Biochemist: The target is a VCBS repeat-containing protein from Blastocatellia, possibly just one domain of it: MTAADYDGDGKSDIAIYRPSNGQWWLNRSTGGVIVYQFGASTDKAVQGDYTGDGKSDVAFWRPSTGEWYILRSEDSSYYSAPFGTATDIPAPGDYDGDGKFDTTVFRPSSATWFIQRTTAGTLIQQFGATGDRPIPNAFVP

The starting minibinder is: QRLLRERRRVARVLKEMGFSRVEREKDGSLSLFFRKGDEEFIATILNKPQLVLKIVRKVKGKPVDEMFFFLEPDYFEEQVENIKEFIRENVLQ

This is the structural model for those sequences.
């Protein structure tokens, strides 16, 4: 489930992510349907407001490289940065309260969270037990 | 170089699938067109450092839907095939 506020009107938009071809289908509350083919079949959807503009960004995490790809909703450009390893589970969110999503992974093998806070550096915190999974929709409204 | 070759390849794919009337935009982007009844699809290969294909669906001259396809060098062939399938399913029917 990828519902989020992609057009900045304060309401979640209906959204579909199709993993087989990396397609995002957004039925925006204003402005009609928009489709993004962004990513490849093995990538994981990690949408959120990484740029702090009040709009959710289409985003994927590539397990093979540990790279996060963020599509800037304002100009349809993207950027990437590595954070995490292939066995990690992405769990992005605004963990430091600055209004921007932090790239975050949970490492099941050690039950350790790695949170790349946008203003305060990386927080490493053990919480949970080996083999646990983060709640998958922590960033769903 | 590689970006130019990939842009030309995307343009060729679009032509093979029925897009025509190649036009260069003011910003250096390349547009191709497909018309079917009251619908017109405008495919634009954007002049940006990242390879992006934009398709706009117009109905009776009014834009109603937008599609953006991001192509990466290491996934280019897979992503081109996804574009072809999208066009077959949503443009050509």
């Amino acid at each position: 489930m990828t519902a989020a506020d992609y057009d900045g009107d304060g309401k979640s938009d209906i959204a579909i992510y199709r993993p087989s071809n990396g397609q995002w289908w957004l039925n925006r509350s204003t402005g009609g349907v928009i489709v993004y083919q962004f990513g490849a079949s093995t990538d994981k959807a990690v949408q959120g407001d990484y740029t702090g503009d009040g709009k959710s960004d289409v985003a994927f995490w590539r397990p093979s490289t540990g790279e996060w790809y963020i599509l800037r909703s304002e100009d349809s450009s993207y950027y990437s940065a590595p954070f995490g390893t292939a066995t990690d589970i992405p769990a992005p969110g605004d963990y430091d309260g600055d209004g921007k999503f932090d790239t975050t992974v949970f490492r099941p093998s050690s039950a350790t969270w790695f949170i790349q806070r946008t203003t305060a550096g990386t927080l490493i915190q053990q919480f949970g037990a080996t083999g646990d999974r983060p709640i998958p929709n922590a960033f769903v409204p | 170089q590689r970006l130019l070759r990939e842009r030309r390849r995307v343009a060729r794919v679009l032509k093979e699938m029925g897009f025509s009337r190649v036009e260069r935009e003011k910003d250096g982007s390349l547009s191709l067109f497909f018309r079917k009844g009251d619908e017109e699809f405008i495919a634009t290969i954007l002049n940006k450092p990242q390879l992006v294909l934009k398709i706009v669906r117009k109905v009776k001259g009014k834009p109603v839907d937008e599609m953006f396809f991001f192509l990466e060098p290491d996934y280019f062939e897979e992503q081109v095939e996804n574009i072809k399938e999208f066009i077959r399913e949503n443009v050509l029917q």

Every structure and binding effect here is a prediction from computer-modelled interfaces, not a measurement.

What happens with F69Q and Y75W in the binder?

Structural biologist: The pair is predicted to be damaging. In the parent sequence, strand residue Phe69 rests against the target's Gln37, while loop residue Tyr75 touches the target's Ala40 and hydrogen-bonds to its Arg62. The mutant has no reliable docking, so neither replacement can be singled out.

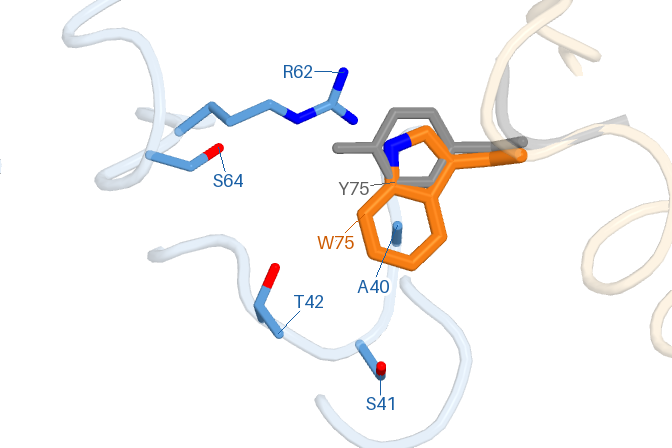
Y75W near the target's Ala40 and Arg62, with the old side chain gray, the new one orange and target residues blue. In every panel, a dashed line is a polar contact in that particular model; the text goes by what most predictions agree on, which may be fewer bonds.

Biochemist: How about M67V, Q79R, I83Y and N90Y?

Structural biologist: That mutant comes out behind in the prediction. Binder Met67 normally lies on the target's Val35, and helix residue Gln79 hydrogen-bonds to its Gln37 and Gly39; binder Ile83 and Asn90 only graze the target. Larger helix side chains might crowd the interface, but the mutant's placement is uncertain.

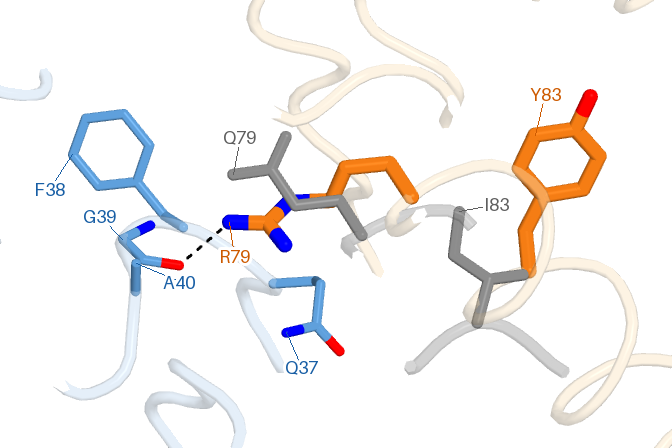
Q79R and I83Y beside the target's Gln37 to Ala40.

Biochemist: And Q50T, M67F, F70L and E78Y?

Structural biologist: They rank lower. Binder Phe70 ordinarily nestles among the target's Phe38, Leu71, Ser76 and Tyr78, a patch leucine may fill less well. Binder Gln50 and Glu78 also give up side chains that hydrogen-bond to the target's backbone, and no dependable complex emerges to separate these effects.

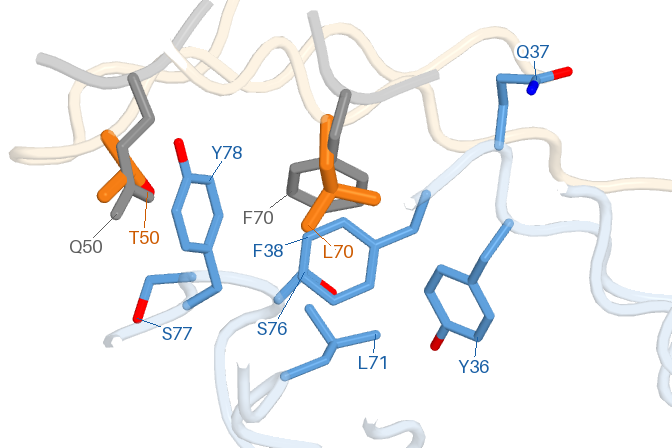
F70L and Q50T with the target's Phe38, Leu71 and Tyr78.

Biochemist: What does Q50W do alone?

Structural biologist: It is predicted to be tolerated, with no real gain, so the parent sequence stays. Binder Gln50 hydrogen-bonds to the backbone of the target's Tyr78. Tryptophan loses that bond but lies against both Ser77 and Tyr78 there, which may compensate.

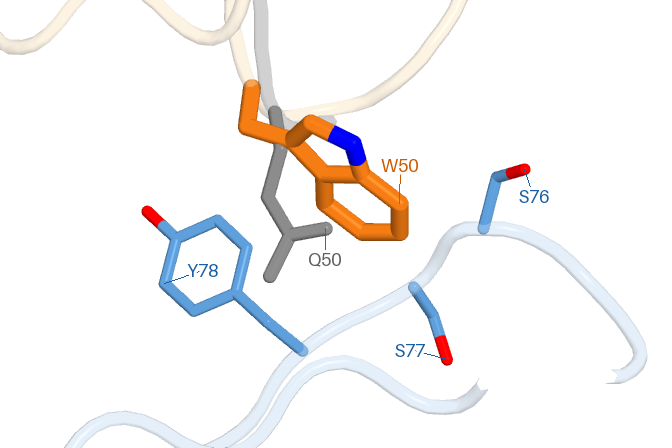
Q50W beside the target's Ser77 and Tyr78.

Biochemist: Suppose we introduce acids, with Q50E and Y75D?

Structural biologist: Together they are predicted to weaken binding. Aspartate might pair with the target's Arg62, but it lacks the ring that covers Ala40 and Arg62. The model cannot place this mutant convincingly, leaving the cause open.

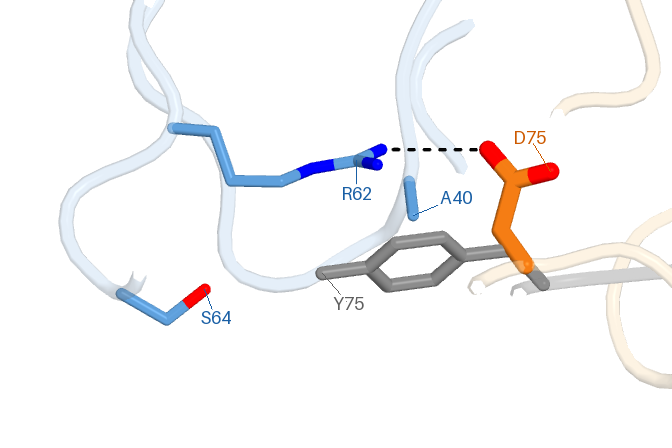
Y75D near the target's Ala40 and Arg62.

Biochemist: And Y75Q by itself?

Structural biologist: It also ranks lower, without a trustworthy binding geometry. Glutamine can still form hydrogen bonds, so I infer that tyrosine's nonpolar contact with the target's Ala40 and Arg62 is part of its value.

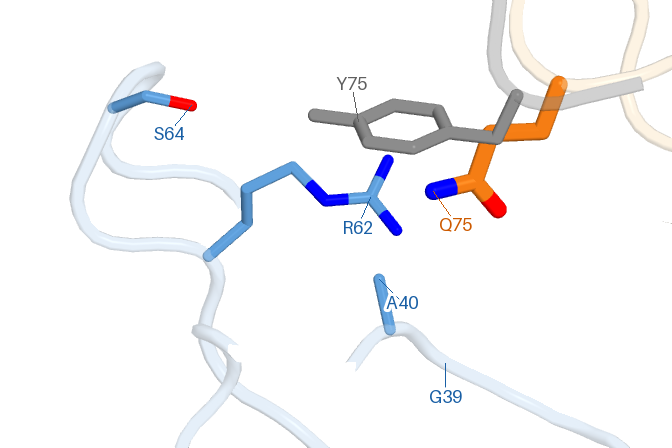
Y75Q with the target's Gly39, Ala40 and Arg62.

Biochemist: What about E66M?

Structural biologist: The prediction is essentially unchanged, and we keep the parent sequence. The binder loses Glu66's salt bridge to the target's Arg28 and its contact with Ile34, but methionine retains the backbone hydrogen bonds to the target's Val33 and Val35. That strand pairing seems to matter more than the charge.

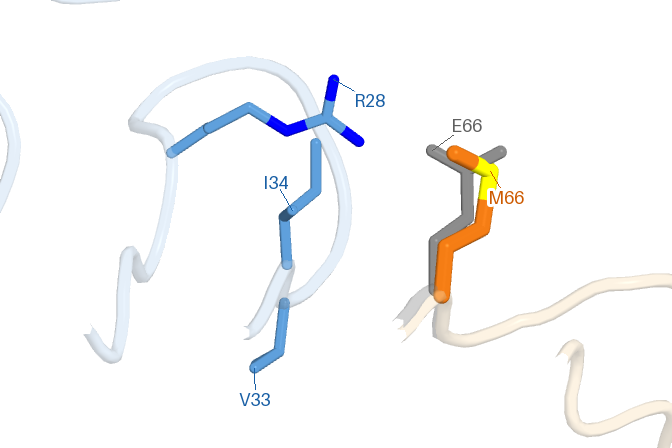
E66M beside the target's Arg28, Val33 and Ile34.

Biochemist: How do Q50S, E66K, F69Y and Y75F fare?

Structural biologist: They come out behind in the prediction. Lysine puts a positive charge where glutamate faced the target's Arg28, and phenylalanine lacks the hydroxyl that bonded to its Arg62. Either could contribute, as could the other replacements, but the docking is too doubtful to tell.

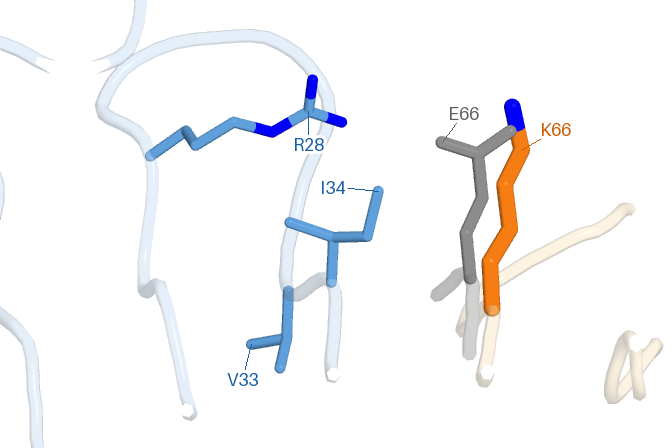
E66K near the target's Arg28 and Ile34.

Biochemist: What if we make only F69Y?

Structural biologist: That alone is predicted to be damaging. Binder Phe69 lies against the target's Gln37, and adding a hydroxyl leaves no credible complex. Perhaps the site cannot accommodate a polar tip, though the contacts don't establish that.

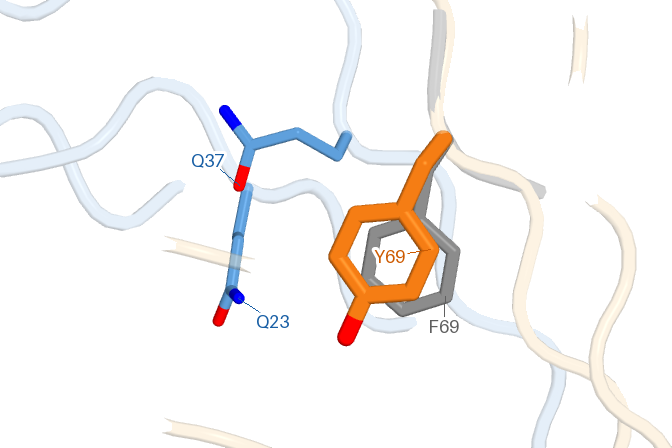
F69Y with the target's Gln23 and Gln37.

Biochemist: And Q50F with N82S?

Structural biologist: The pair is predicted to be tolerated, ranking about level, and isn't carried forward. Phenylalanine keeps contact with the target's Tyr78 without the hydrogen bond. On the binder's helix, the shorter serine loses Asn82's bond to the backbone of the target's Asn21 and only brushes that area. Neither bond appears essential.

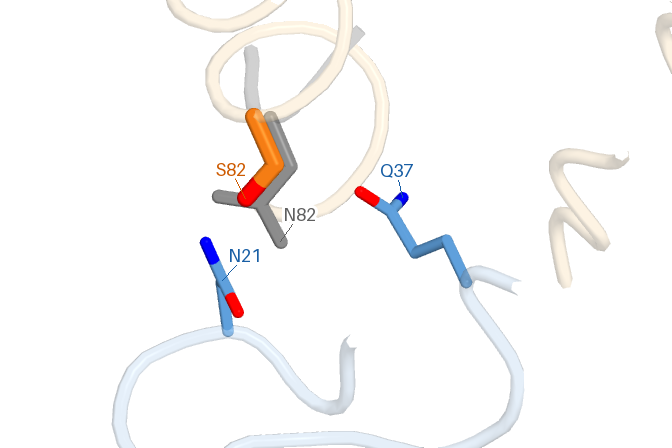
N82S near the target's Asn21 and Gln37.

Biochemist: What does M67Y do?

Structural biologist: It is predicted to strengthen binding, and this mutant becomes the parent sequence. Like methionine, tyrosine rests on the target's Val35, while neighbouring binder Glu66 loses contact with the target's Ile34. A broad, rigid ring may cover the valine better, but no new contact explains the gain.

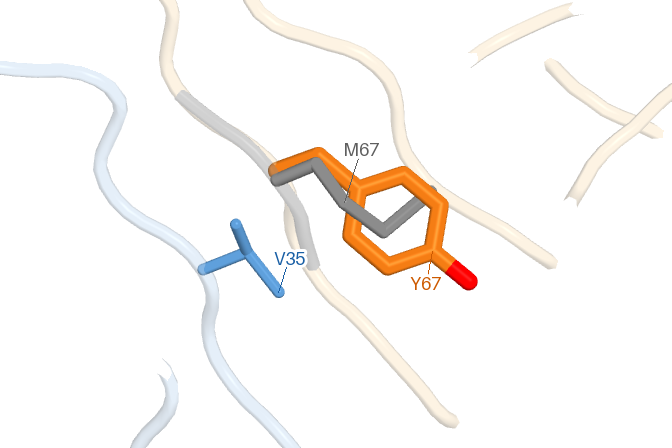
M67Y beside the target's Val35.

Biochemist: From there, what about E66F, E78M, N82Y and F86V?

Structural biologist: They are predicted to be severely damaging. The replacements remove the salt bridge to the target's Arg28, add bulk beside its Asn21, and shrink binder Phe86, which covers the target's Trp25 and Val35. Losing that hydrophobic cover is a plausible cause, but it isn't isolated, and the binder's position is unresolved.

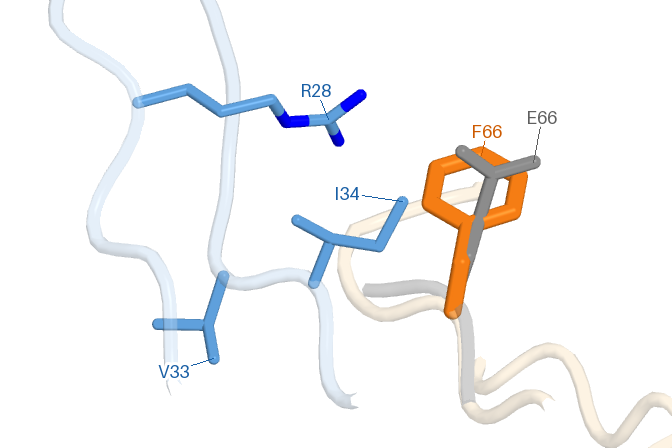
E66F overlaid on the parent's pose, near the target's Arg28 and Ile34.

Biochemist: How about Q50R and Y75V?

Structural biologist: This mutant comes out ahead in the prediction, and both replacements enter the parent sequence. Arginine preserves glutamine's contacts with the target's Tyr78, and valine still touches its Ala40 and Arg62. Binder Asp74 gains a salt bridge to that arginine, and binder Glu78 now meets the target's Ala40. A compact hydrophobic residue may let these neighbours approach, though the credit belongs to the pair.

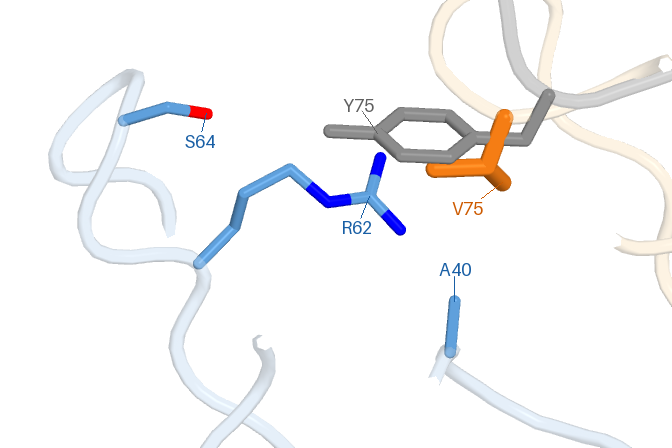
Y75V with the target's Ala40 and Arg62.

Biochemist: And E72Q?

Structural biologist: It ranks far lower. Both side chains, in a binder loop, only skim the target around Phe38 and Arg62, while binder Gln79 loses contact with the target's Gln37. Those changes hardly explain so large a drop. I suspect the negative charge near the target's Arg62 helps even without a steady salt bridge.

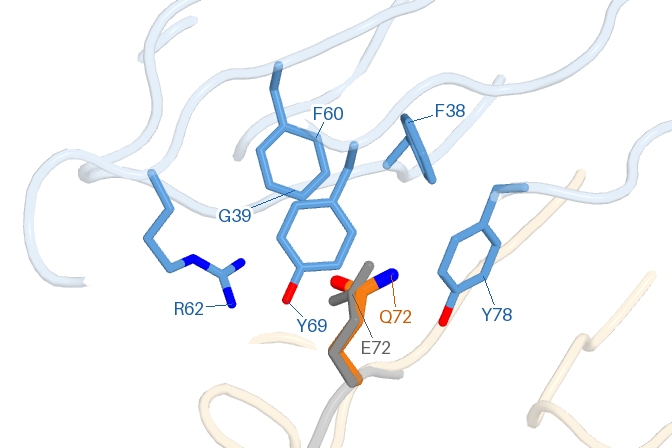
E72Q near the target's Phe38, Arg62 and Tyr78.

Biochemist: What happens with Y67F and F70I?

Structural biologist: They are predicted to weaken binding greatly, and no convincing complex forms. The residue over the target's Val35 loses its hydroxyl, and the ring against its Phe38, Leu71 and Tyr78 becomes a branched aliphatic side chain. That patch may need an aromatic partner, although either replacement could be responsible.

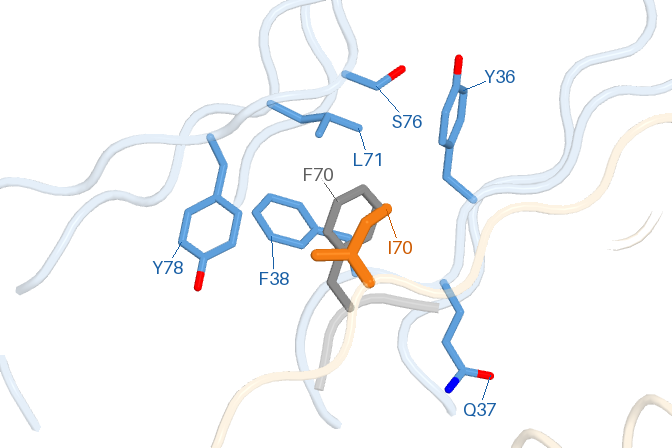
F70I among the target's Phe38, Leu71 and Tyr78.

Biochemist: And R50G, Y67A, F68Q and V75D?

Structural biologist: The mutant falls behind in the prediction. Glycine nearly lets go of the target's Tyr78, alanine offers its Val35 less surface, and glutamine keeps the strand pairing but loses the target's Ile34. Aspartate gains a salt bridge to the target's Arg62 while leaving its Ala40. The new charge pair apparently cannot offset the combined losses.

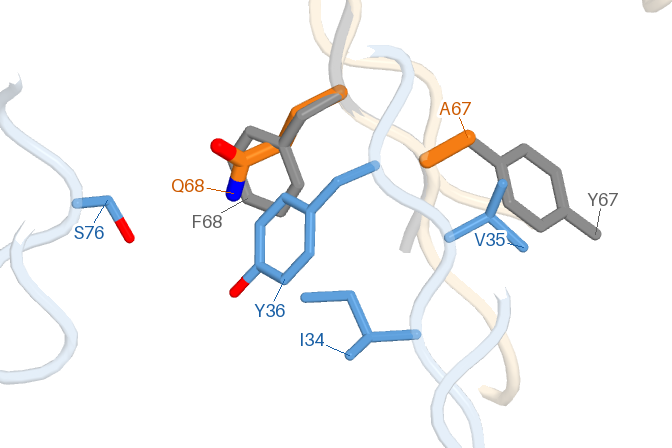
F68Q and Y67A along the target's Ile34, Val35 and Tyr36.

Biochemist: What about Y67M with F69V?

Structural biologist: The pair ranks lower. The new side chains still touch the target's Val35 and Gln37, respectively, but binder Phe86 loses contact with that valine. The result fits tyrosine's earlier predicted advantage over methionine, so the effect of F69V itself remains unclear.

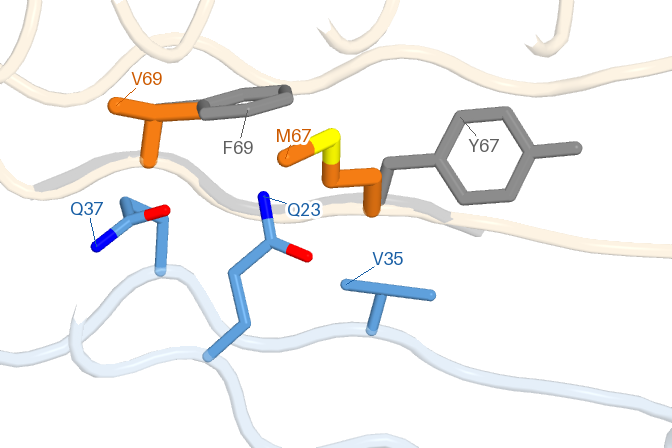
Y67M and F69V beside the target's Val35 and Gln37.

Biochemist: How do D65N, F68L, F70Y and F86Y turn out?

Structural biologist: They come out far behind in the prediction. Binder Asn65 lacks aspartate's hydrogen bond to the backbone of the target's Val33, and binder Tyr86 no longer holds onto the target's Trp25 and Val35. Binder Leu68 keeps its predecessor's contacts, and binder Tyr70 even adds a bond to the backbone of the target's Ser76. The losses, including the link from binder Arg50 to the target's backbone, presumably outweigh that.

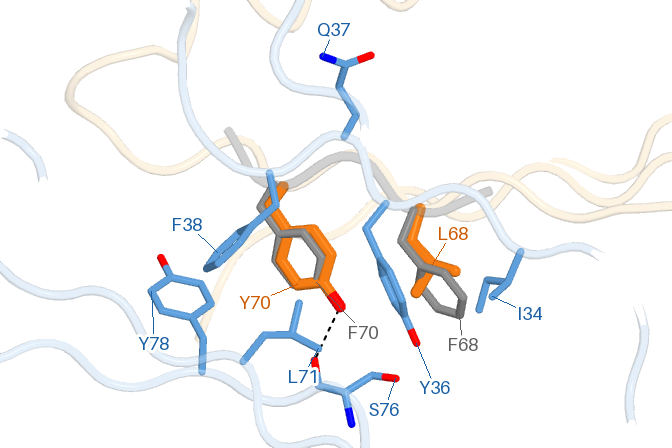
F70Y and F68L with the target's Ile34, Tyr36, Phe38 and Ser76.

Biochemist: And L46I, E66L, E72D and Q79H?

Structural biologist: The combination is predicted to be advantageous and becomes the parent sequence. Binder Asp72 forms a salt bridge with the target's Arg62, which glutamate only skimmed. Binder Leu66 gives up the bridge to the target's Arg28 but keeps the strand pairing. Binder His79 loses a hydrogen bond to the target's Gln37 yet still rests on it and bonds to the Gly39 backbone. Binder position 46 makes no lasting target contact either way. The shorter acid may position its charge better, but no replacement is isolated.

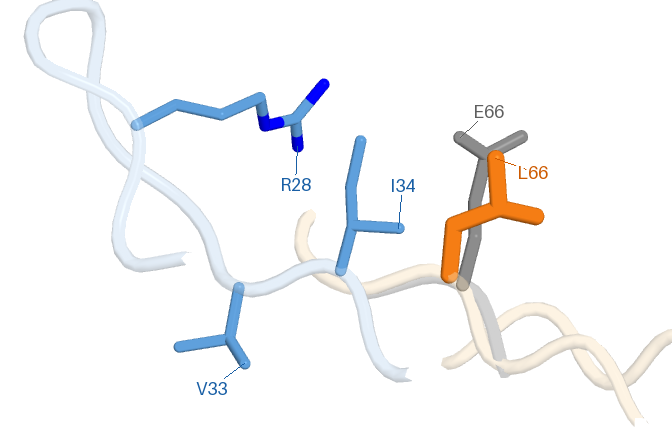
E66L beside the target's Arg28, Val33 and Ile34.

Biochemist: Which design is best overall?

Structural biologist: That one, which ranks far higher than the start and has a confidently predicted interface. It carries L46I, Q50R, E66L, M67Y, E72D, Y75V and Q79H: QRLLRERRRVARVLKEMGFSRVEREKDGSLSLFFRKGDEEFIATIINKPRLVLKIVRKVKGKPVDLYFFFLDPDVFEEHVENIKEFIRENVLQ

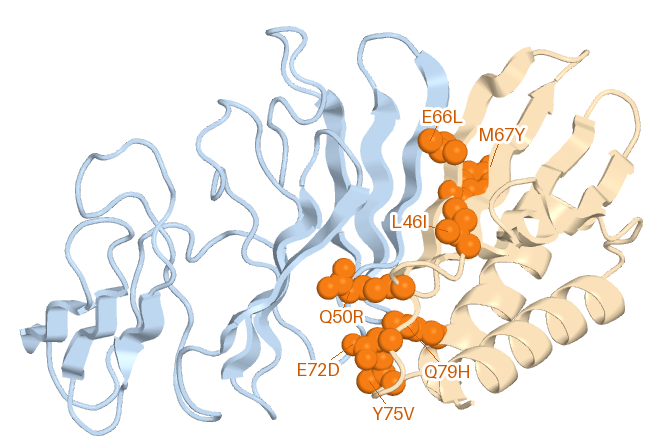
The final complex, with the target pale blue, the binder pale orange and side chains that differ from the start as orange spheres.

Biochemist: So what does this target want from a binder?

Structural biologist: The predictions favor a strand whose positions 66, 68 and 70 pair through the backbone with the target's Val33, Val35 and Gln37. Aromatic side chains cover that region: binder Tyr67 on Val35, Phe68 on Tyr36, Phe69 on Gln37, Phe70 against Phe38, Leu71 and Tyr78, and helix residue Phe86 on Trp25 and Val35.

Around this core, they favor an acid at binder position 72 near the target's Arg62, and a nonpolar contact from position 75 to its Ala40. Binder Asp65, Arg50 and His79 add hydrogen bonds to the target's backbone, though positions 50 and 66 accept varied side chains.

Avoid neutralizing binder position 72, putting glutamine at 75 or adding a hydroxyl to Phe69, each predicted to be damaging alone. Replacing binder Phe68, Phe70 or Phe86 also looks risky, although that evidence comes only from combined replacements.